Scientist: The target is the nitrogen fixation protein NifT from Pseudomonadota, and the binder is a nanobody.

Target sequence: MPEVILRRNAQGTLLCYVAKRDLEAAVVAMEHDAEDRWGGTLSLANGERFFIEPRSSRPALPVTLRANKV

Starting nanobody: QVQLQESGGGLVAAGGSLRLSCAASGNVSDILMMGWYRQAPGKERELVASILGTKIAFYADSVKGRFTISRDNAKNTVYLAMASLKPEDTAVYYCAAVSEDDLDFDDWENPEFDYWGQGTQVTVSS

Predicted complex (target, then binder):
């Protein structure tokens, strides 16, 4: 499974870093983005989509996650 | 079997600038994270800056705003641009690297580096 790092830049933009490809792109959509359910499908500005296992709370950033390309 | 060679050190007046380079050679295809450490006489070696891939840079508080780390992906070379140098920046500067396979991705902000250069002296005169 590829590992990704989610972080925010100084402008508050949510970024996804894909380590295997040394690629970073903005997250333009997330399936679940609530305090009590966070994750699911991420859509990146480069058109790629990744799935991260949903969790019951929003994590602190930066965070390392396992992700499946979809 | 990675070799790291630093260059660019020297004597510079306070307020001046230097740019350090570190070229990696050998089995470099897996090097994911590189960084710069420094050691002043009588002090422990300390992290100055590190970079994950070419995208995510980290800096010690003492150098934020003055130093910039960058990495040329194609040349396997990491740079440290140092500006507004102070006498307190006087030290031997060491390049370090770790492969993707050896990096703990769950704790990437606290890397353990496997490969080290010989060091380059930076001396900042008042």

How does it sit?

Colleague: The structures and outcomes here are computed, so they are plausible but untested. Numbering runs sequentially along each chain, not by an antibody scheme.

The binder's CDR2 meets the target's strand residues: L52, K55 and I56 lie against Y17, I56 also reaches R7, K55 touches D22, and T54 hydrogen-bonds to D22, partly through backbone. In CDR3, E100 forms a salt bridge with the target's loop residue K20. F105 covers the target's E3, I5, A19 and T64, with a backbone hydrogen bond to T64, and W108 rests on its I5 and P62.

Scientist: How does L52V+G53Q compare with the starting design?

Colleague: It probably underperforms it. Valine shortens the side chain lying on the target's Y17, while glutamine adds bulk where glycine only grazes Y17 and D22. The model cannot place this variant reliably, and either edit could be responsible.

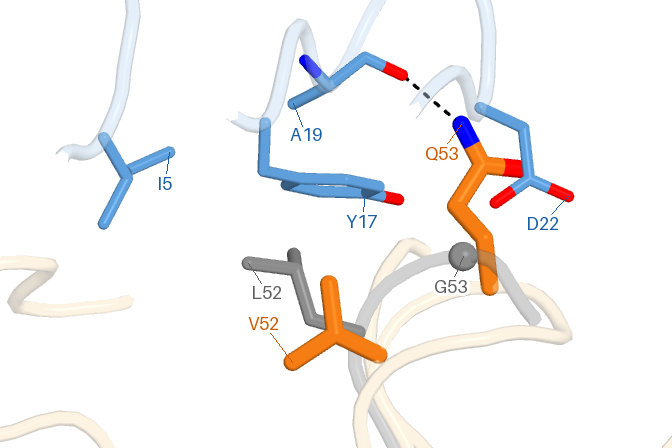
L52V+G53Q near the target's I5, Y17, A19 and D22, with old side chains gray, new ones orange and target residues blue. Here and below, any dashes link polar atoms that lie close in one sampled model; the text follows the consensus of the predictions, so the two can differ.

Scientist: Is T54H+F105K tolerated without loss of affinity?

Colleague: No, the predicted loss is large, and no dependable pose emerges. Histidine replaces the small hydroxyl-bearing residue bonded to the target's D22, and lysine brings a charge to where phenylalanine covers its nonpolar I5 and A19. Both anchoring regions may suffer.

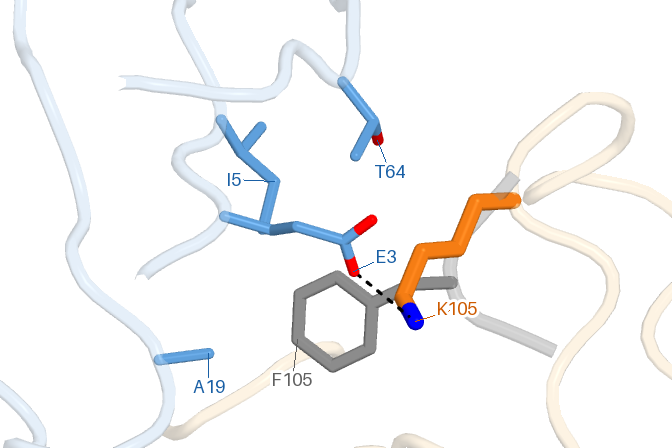
F105K beside the target's E3, I5, A19 and T64.

Scientist: Can L32F+L52Y out-bind the running best?

Colleague: No, it is predicted to fall far short. L32, in CDR1, skims the target's Y17 and A19, and L52 also meets Y17. Aromatic rings at both positions could crowd that surface, though the placement is too uncertain to show it.

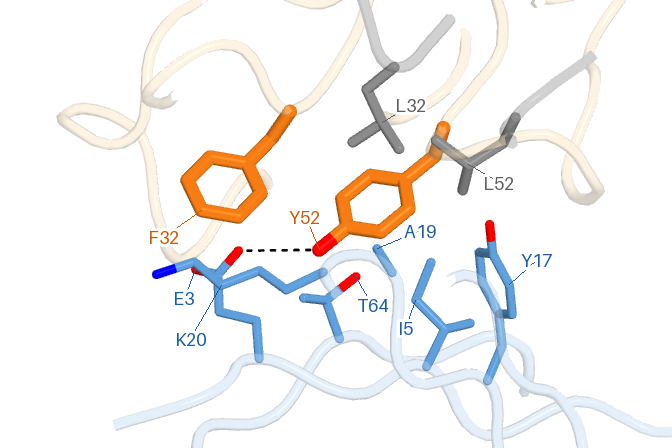
L32F+L52Y with the target's I5, Y17, A19 and K20.

Scientist: Does D106R reduce affinity?

Colleague: Yes, in the prediction it does. D106, in CDR3, only brushes the target's T64, so the old contacts don't explain the drop, and the variant has no settled pose. A long, positive side chain may sit badly near the target's R66.

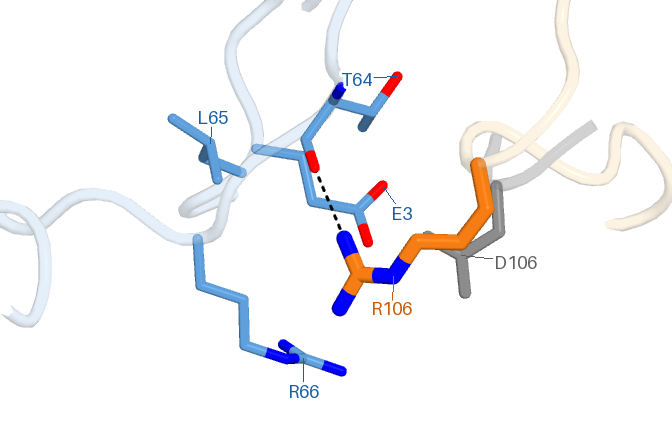
D106R near the target's E3, T64, L65 and R66.

Scientist: G53S+E100R: good idea or bad idea for binding?

Colleague: Bad idea; predicted binding drops steeply, with no clear docking position. Arginine turns the salt bridge with the target's K20 into a potential meeting of like charges. Serine also adds a side chain near its Y17 and D22, so repulsion may not be the cause.

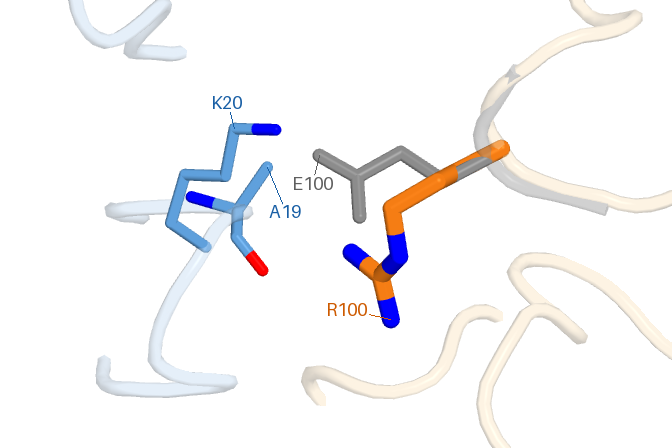
E100R, laid onto the earlier design's pose, by the target's A19 and K20.

Scientist: Where does E100Q+F105M stand against the running best?

Colleague: It probably outperforms it, and both edits carry forward. Neutral glutamine gives up the salt bridge and just grazes the target's K20. Methionine keeps the packing on E3 and I5 and the backbone bond to T64, but loses phenylalanine's packing on A19 and T64. The thinner contacts don't explain the gain, though the salt bridge appears dispensable.

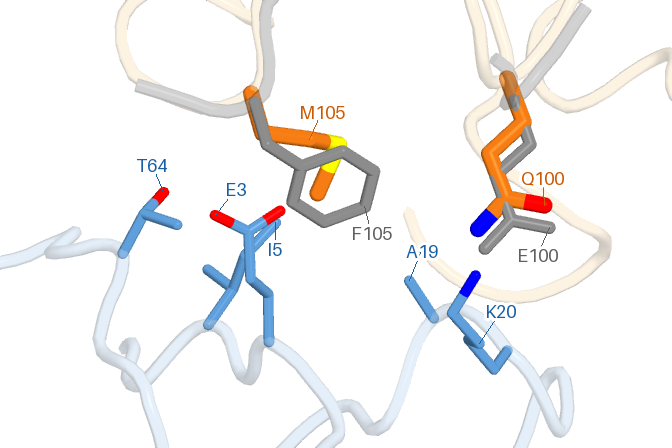
E100Q+F105M with the target's E3, I5, A19, K20 and T64.

Scientist: Is affinity preserved with L32A+M105Y?

Colleague: Yes, and predicted affinity even improves, making this the running best. Alanine withdraws from leucine's faint contact with the target's Y17 and A19. Tyrosine trades methionine's I5 contact for A19, keeping E3 and the backbone bond to T64. A ring with a polar tip may suit this partly polar patch, but the edits share the credit.

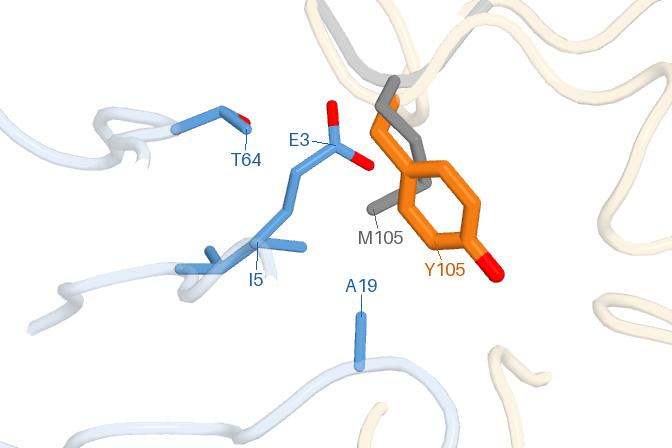
M105Y beside the target's E3, I5, A19 and T64.

Scientist: Can G53R+W108F bind more tightly than that?

Colleague: No, the model puts it far behind and finds no convincing pose. Phenylalanine offers less surface than tryptophan to the target's nonpolar I5 and P62, while arginine needs much more room than glycine beside Y17 and D22. Their effects can't be separated.

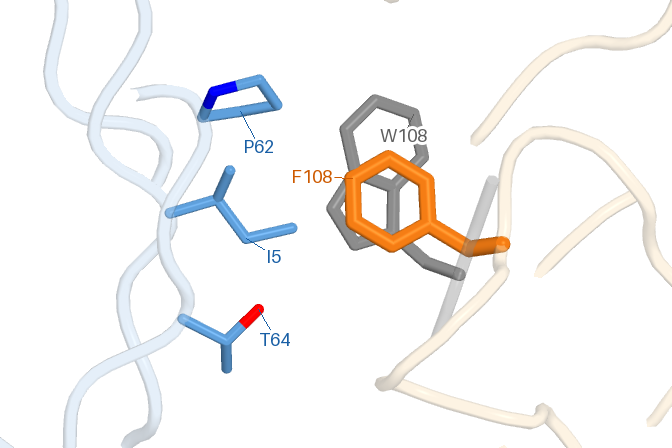
W108F, laid onto the earlier design's pose, near the target's I5, P62 and T64.

Scientist: Does G53E+I56V weaken binding?

Colleague: Yes, a sharp reduction is predicted, and the pose becomes uncertain. Glutamate brings bulk and negative charge near the target's acidic D22. Valine trims a carbon from the side chain lying on R7 and Y17, which could loosen that packing.

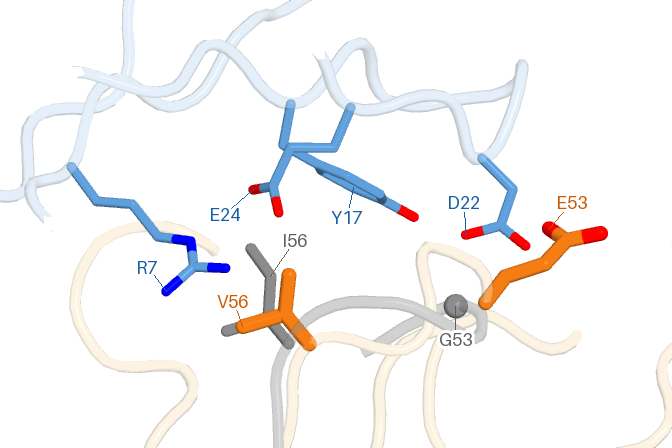
G53E+I56V, laid onto the earlier design's pose, with the target's R7, Y17, D22 and E24.

Scientist: Is L52I+K55H a good or bad idea for binding?

Colleague: Bad, as modelled binding drops. Yet isoleucine still meets the target's Y17, and histidine keeps the contacts lysine makes in the running best, with Y17, D22 and E24. The binder's I56 even gains the target's I5. Contacts alone don't account for the loss; perhaps lysine's charge suits the acidic pair better, or isoleucine's branching fits less well.

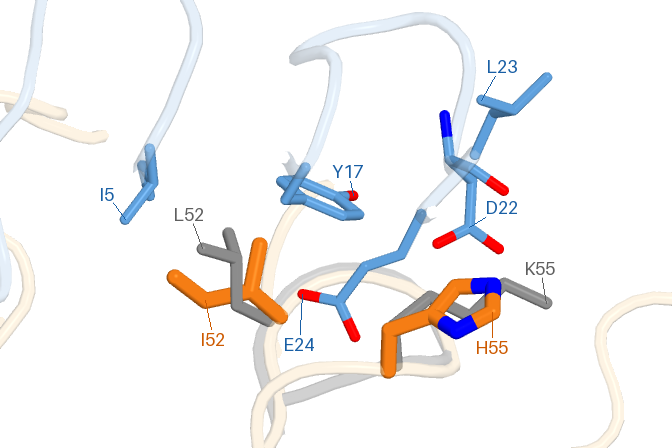
L52I+K55H beside the target's I5, Y17, D22 and E24.

Scientist: How does L52I+T54I measure up?

Colleague: It probably underperforms the running best by a wide margin, with no reliable placement. Isoleucine at 54 is branched like threonine but has no hydroxyl to offer the target's D22. Since L52I keeps its Y17 contact in the previous variant, T54I is the likelier cause, though it isn't isolated.

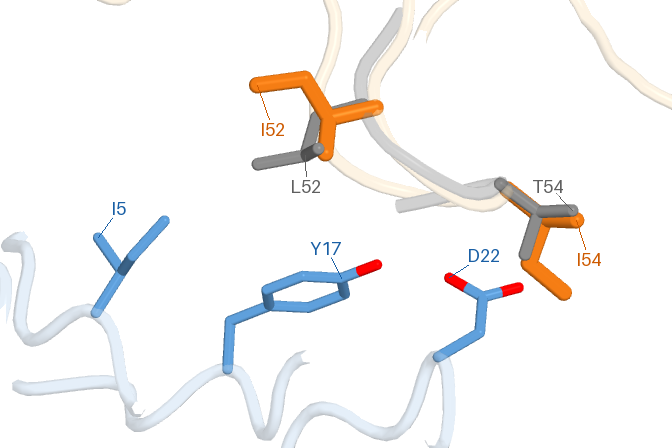
L52I+T54I, laid onto the earlier design's pose, near the target's I5, Y17 and D22.

Scientist: Is L52F tolerated?

Colleague: No, much of the predicted affinity is lost, along with a well-defined pose. This single edit shows that being hydrophobic is not enough here. Leucine lies against the target's Y17, and I infer that a broad, rigid ring cannot fit the same space.

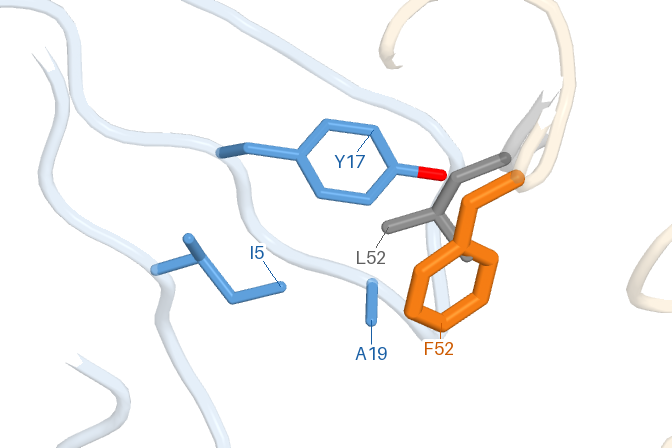
L52F with the target's I5, Y17 and A19.

Scientist: Can T54K out-bind the running best?

Colleague: No, it falls far short in the prediction. Lysine keeps the backbone bond to the target's D22 but loses threonine's other hydrogen bonding and its packing there. The binder's framework residue N73, which bonds to D22 in the running best, lets go too. An opposite charge apparently cannot replace a short, well-placed hydroxyl.

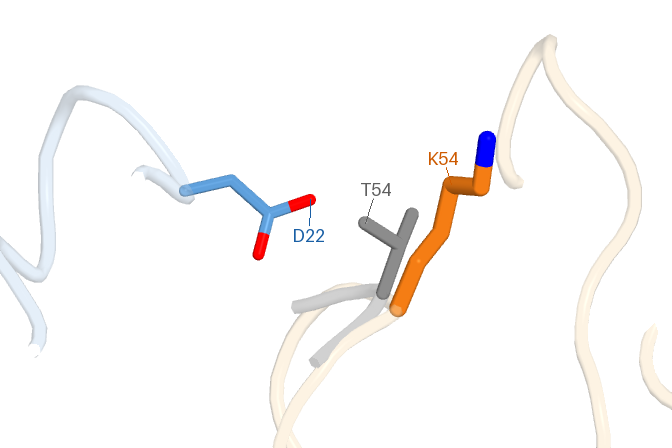
T54K beside the target's D22.

Scientist: Does G53Q by itself reduce affinity?

Colleague: Yes, the computed drop is large, and the binder has no trustworthy pose. Glycine hardly touches the target's Y17 and D22, so its value probably lies in leaving room or allowing a backbone bend that positions the binder's T54. That could also explain the earlier losses involving position 53.

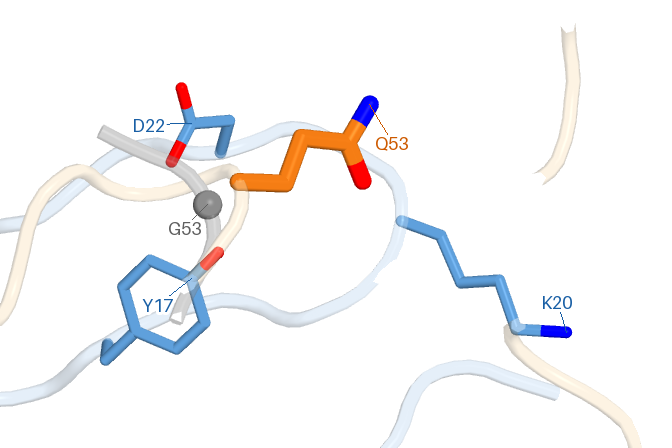
G53Q, laid onto the earlier design's pose, near the target's Y17, K20 and D22.

Scientist: L52I+Y105H: good or bad for binding?

Colleague: Bad; predicted binding falls a long way, and the docking is unresolved. Histidine is smaller and more polar than tyrosine, so it may cover the target's E3 and A19 poorly and unsettle the backbone bond to T64. The reshaped side chain at 52, against Y17, could contribute too.

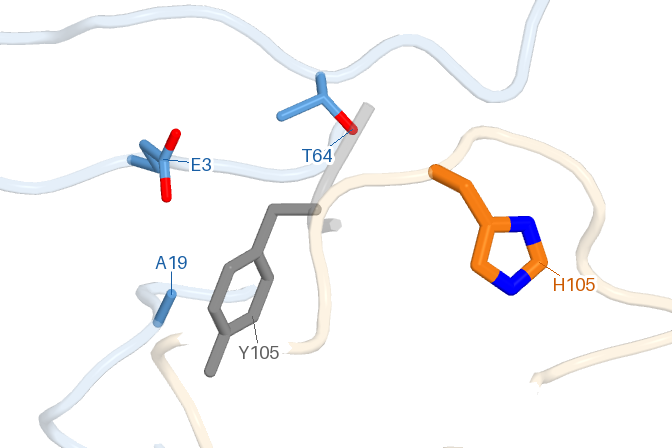
Y105H, laid onto the earlier design's pose, by the target's E3, A19 and T64.

Scientist: How does L52D+T54Y compare with the running best?

Colleague: It probably binds far less well, and the model cannot settle on a pose. Aspartate puts a charge where leucine offers a nonpolar surface to the target's Y17. Tyrosine keeps a hydroxyl at 54, but probably holds it too far out to reproduce threonine's bond to D22.

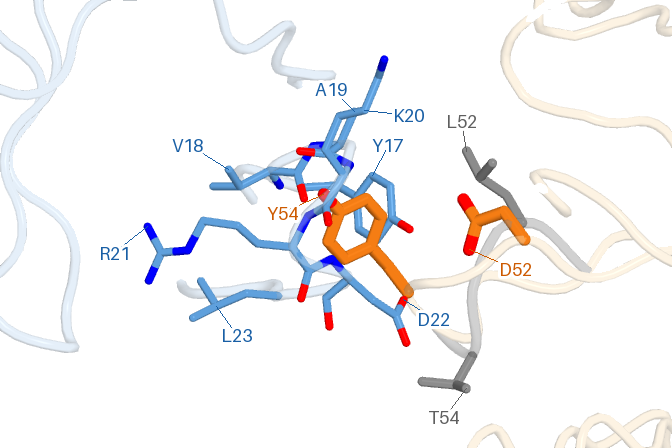
L52D+T54Y, laid onto the earlier design's pose, along the target's stretch from Y17 to L23.

Scientist: Is L52F+Y105W tolerated without loss of affinity?

Colleague: No, a heavy loss is predicted, with no firm placement. Tryptophan enlarges the ring lying on the target's E3 and A19. However, L52F, beside Y17, is very costly by itself, so this says little about tryptophan at 105.

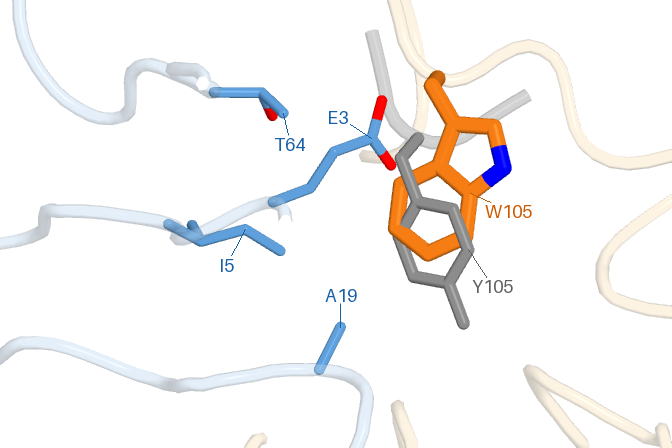
Y105W with the target's E3, I5, A19 and T64.

Scientist: Can G53W+D106N out-bind the running best?

Colleague: No, it is expected to trail far behind, and its pose is unclear. Tryptophan puts the largest side chain into glycine's spot near the target's Y17 and D22, probably causing crowding. That could mask any effect of removing the charge at 106, beside T64.

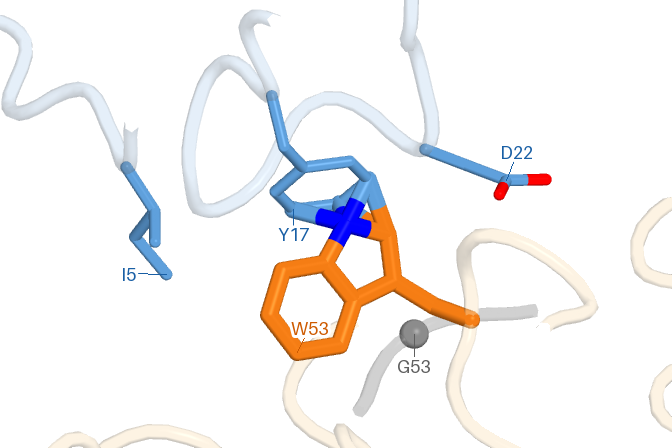
G53W near the target's I5, Y17 and D22.

Scientist: Does D106Y reduce affinity?

Colleague: No, it raises predicted affinity, and the edit is kept. Where aspartate only brushes the target's T64, tyrosine lies against both T64 and E3. The binder's neighbouring Y105 gives up E3 and gains K20. The uncharged ring probably helps by covering more strand surface, and it may also relieve repulsion from E3. Arginine's loss here suggests that size or removal of the acid is not sufficient.

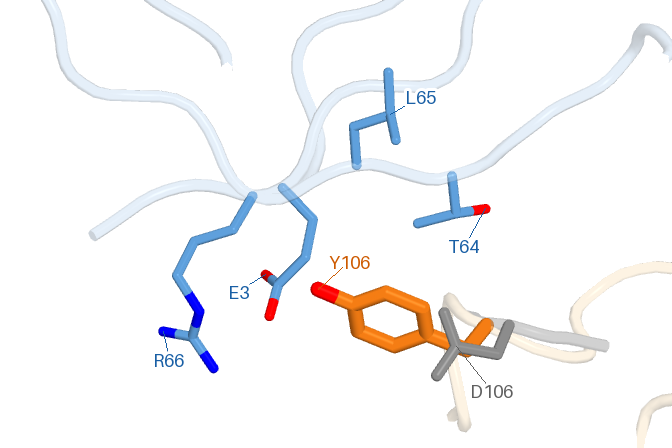
D106Y beside the target's E3, T64, L65 and R66.

Scientist: Which design is best overall?

Colleague: That one, carrying L32A+E100Q+F105Y+D106Y relative to the start. It is predicted to bind far better than the starting nanobody, although confidence in its interface is only moderate.

Final sequence: QVQLQESGGGLVAAGGSLRLSCAASGNVSDIAMMGWYRQAPGKERELVASILGTKIAFYADSVKGRFTISRDNAKNTVYLAMASLKPEDTAVYYCAAVSQDDLDYYDWENPEFDYWGQGTQVTVSS

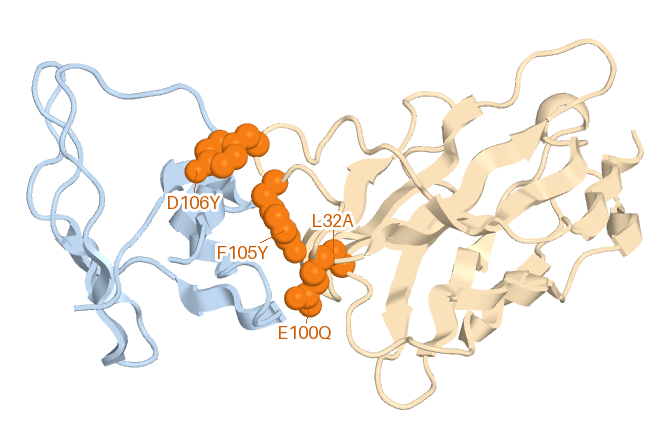
The whole final complex, with the target pale blue, the binder pale orange and side chains that differ from the start as orange spheres.

Scientist: So what does this target want from a binder?

Colleague: Around the target's Y17 and D22, the predictions favor the original CDR2: leucine at 52 against Y17, glycine at 53, and threonine at 54 hydrogen-bonding to D22, supported by framework N73. Single edits back each of those three CDR2 choices. K55, by the target's D22 and E24, and I56, on its R7 and Y17, also look worth keeping, though their replacements appear only in pairs.

In CDR3, they favor uncharged side chains that cover surface. Y105 lies on the target's A19 and K20 with a backbone bond to T64, Y106 covers E3 and T64, W108 rests on I5 and P62, and Q100 meets K20 without a salt bridge. Alanine suffices at 32 in CDR1. Of the retained edits, only D106Y has a predicted benefit shown on its own.

The predictions argue against a ring at 52, a side chain at 53, giving up threonine's short hydroxyl at 54, and arginine at 106. More tentatively, they disfavor positive charge at 100 or 105 and a smaller ring at 105 or 108.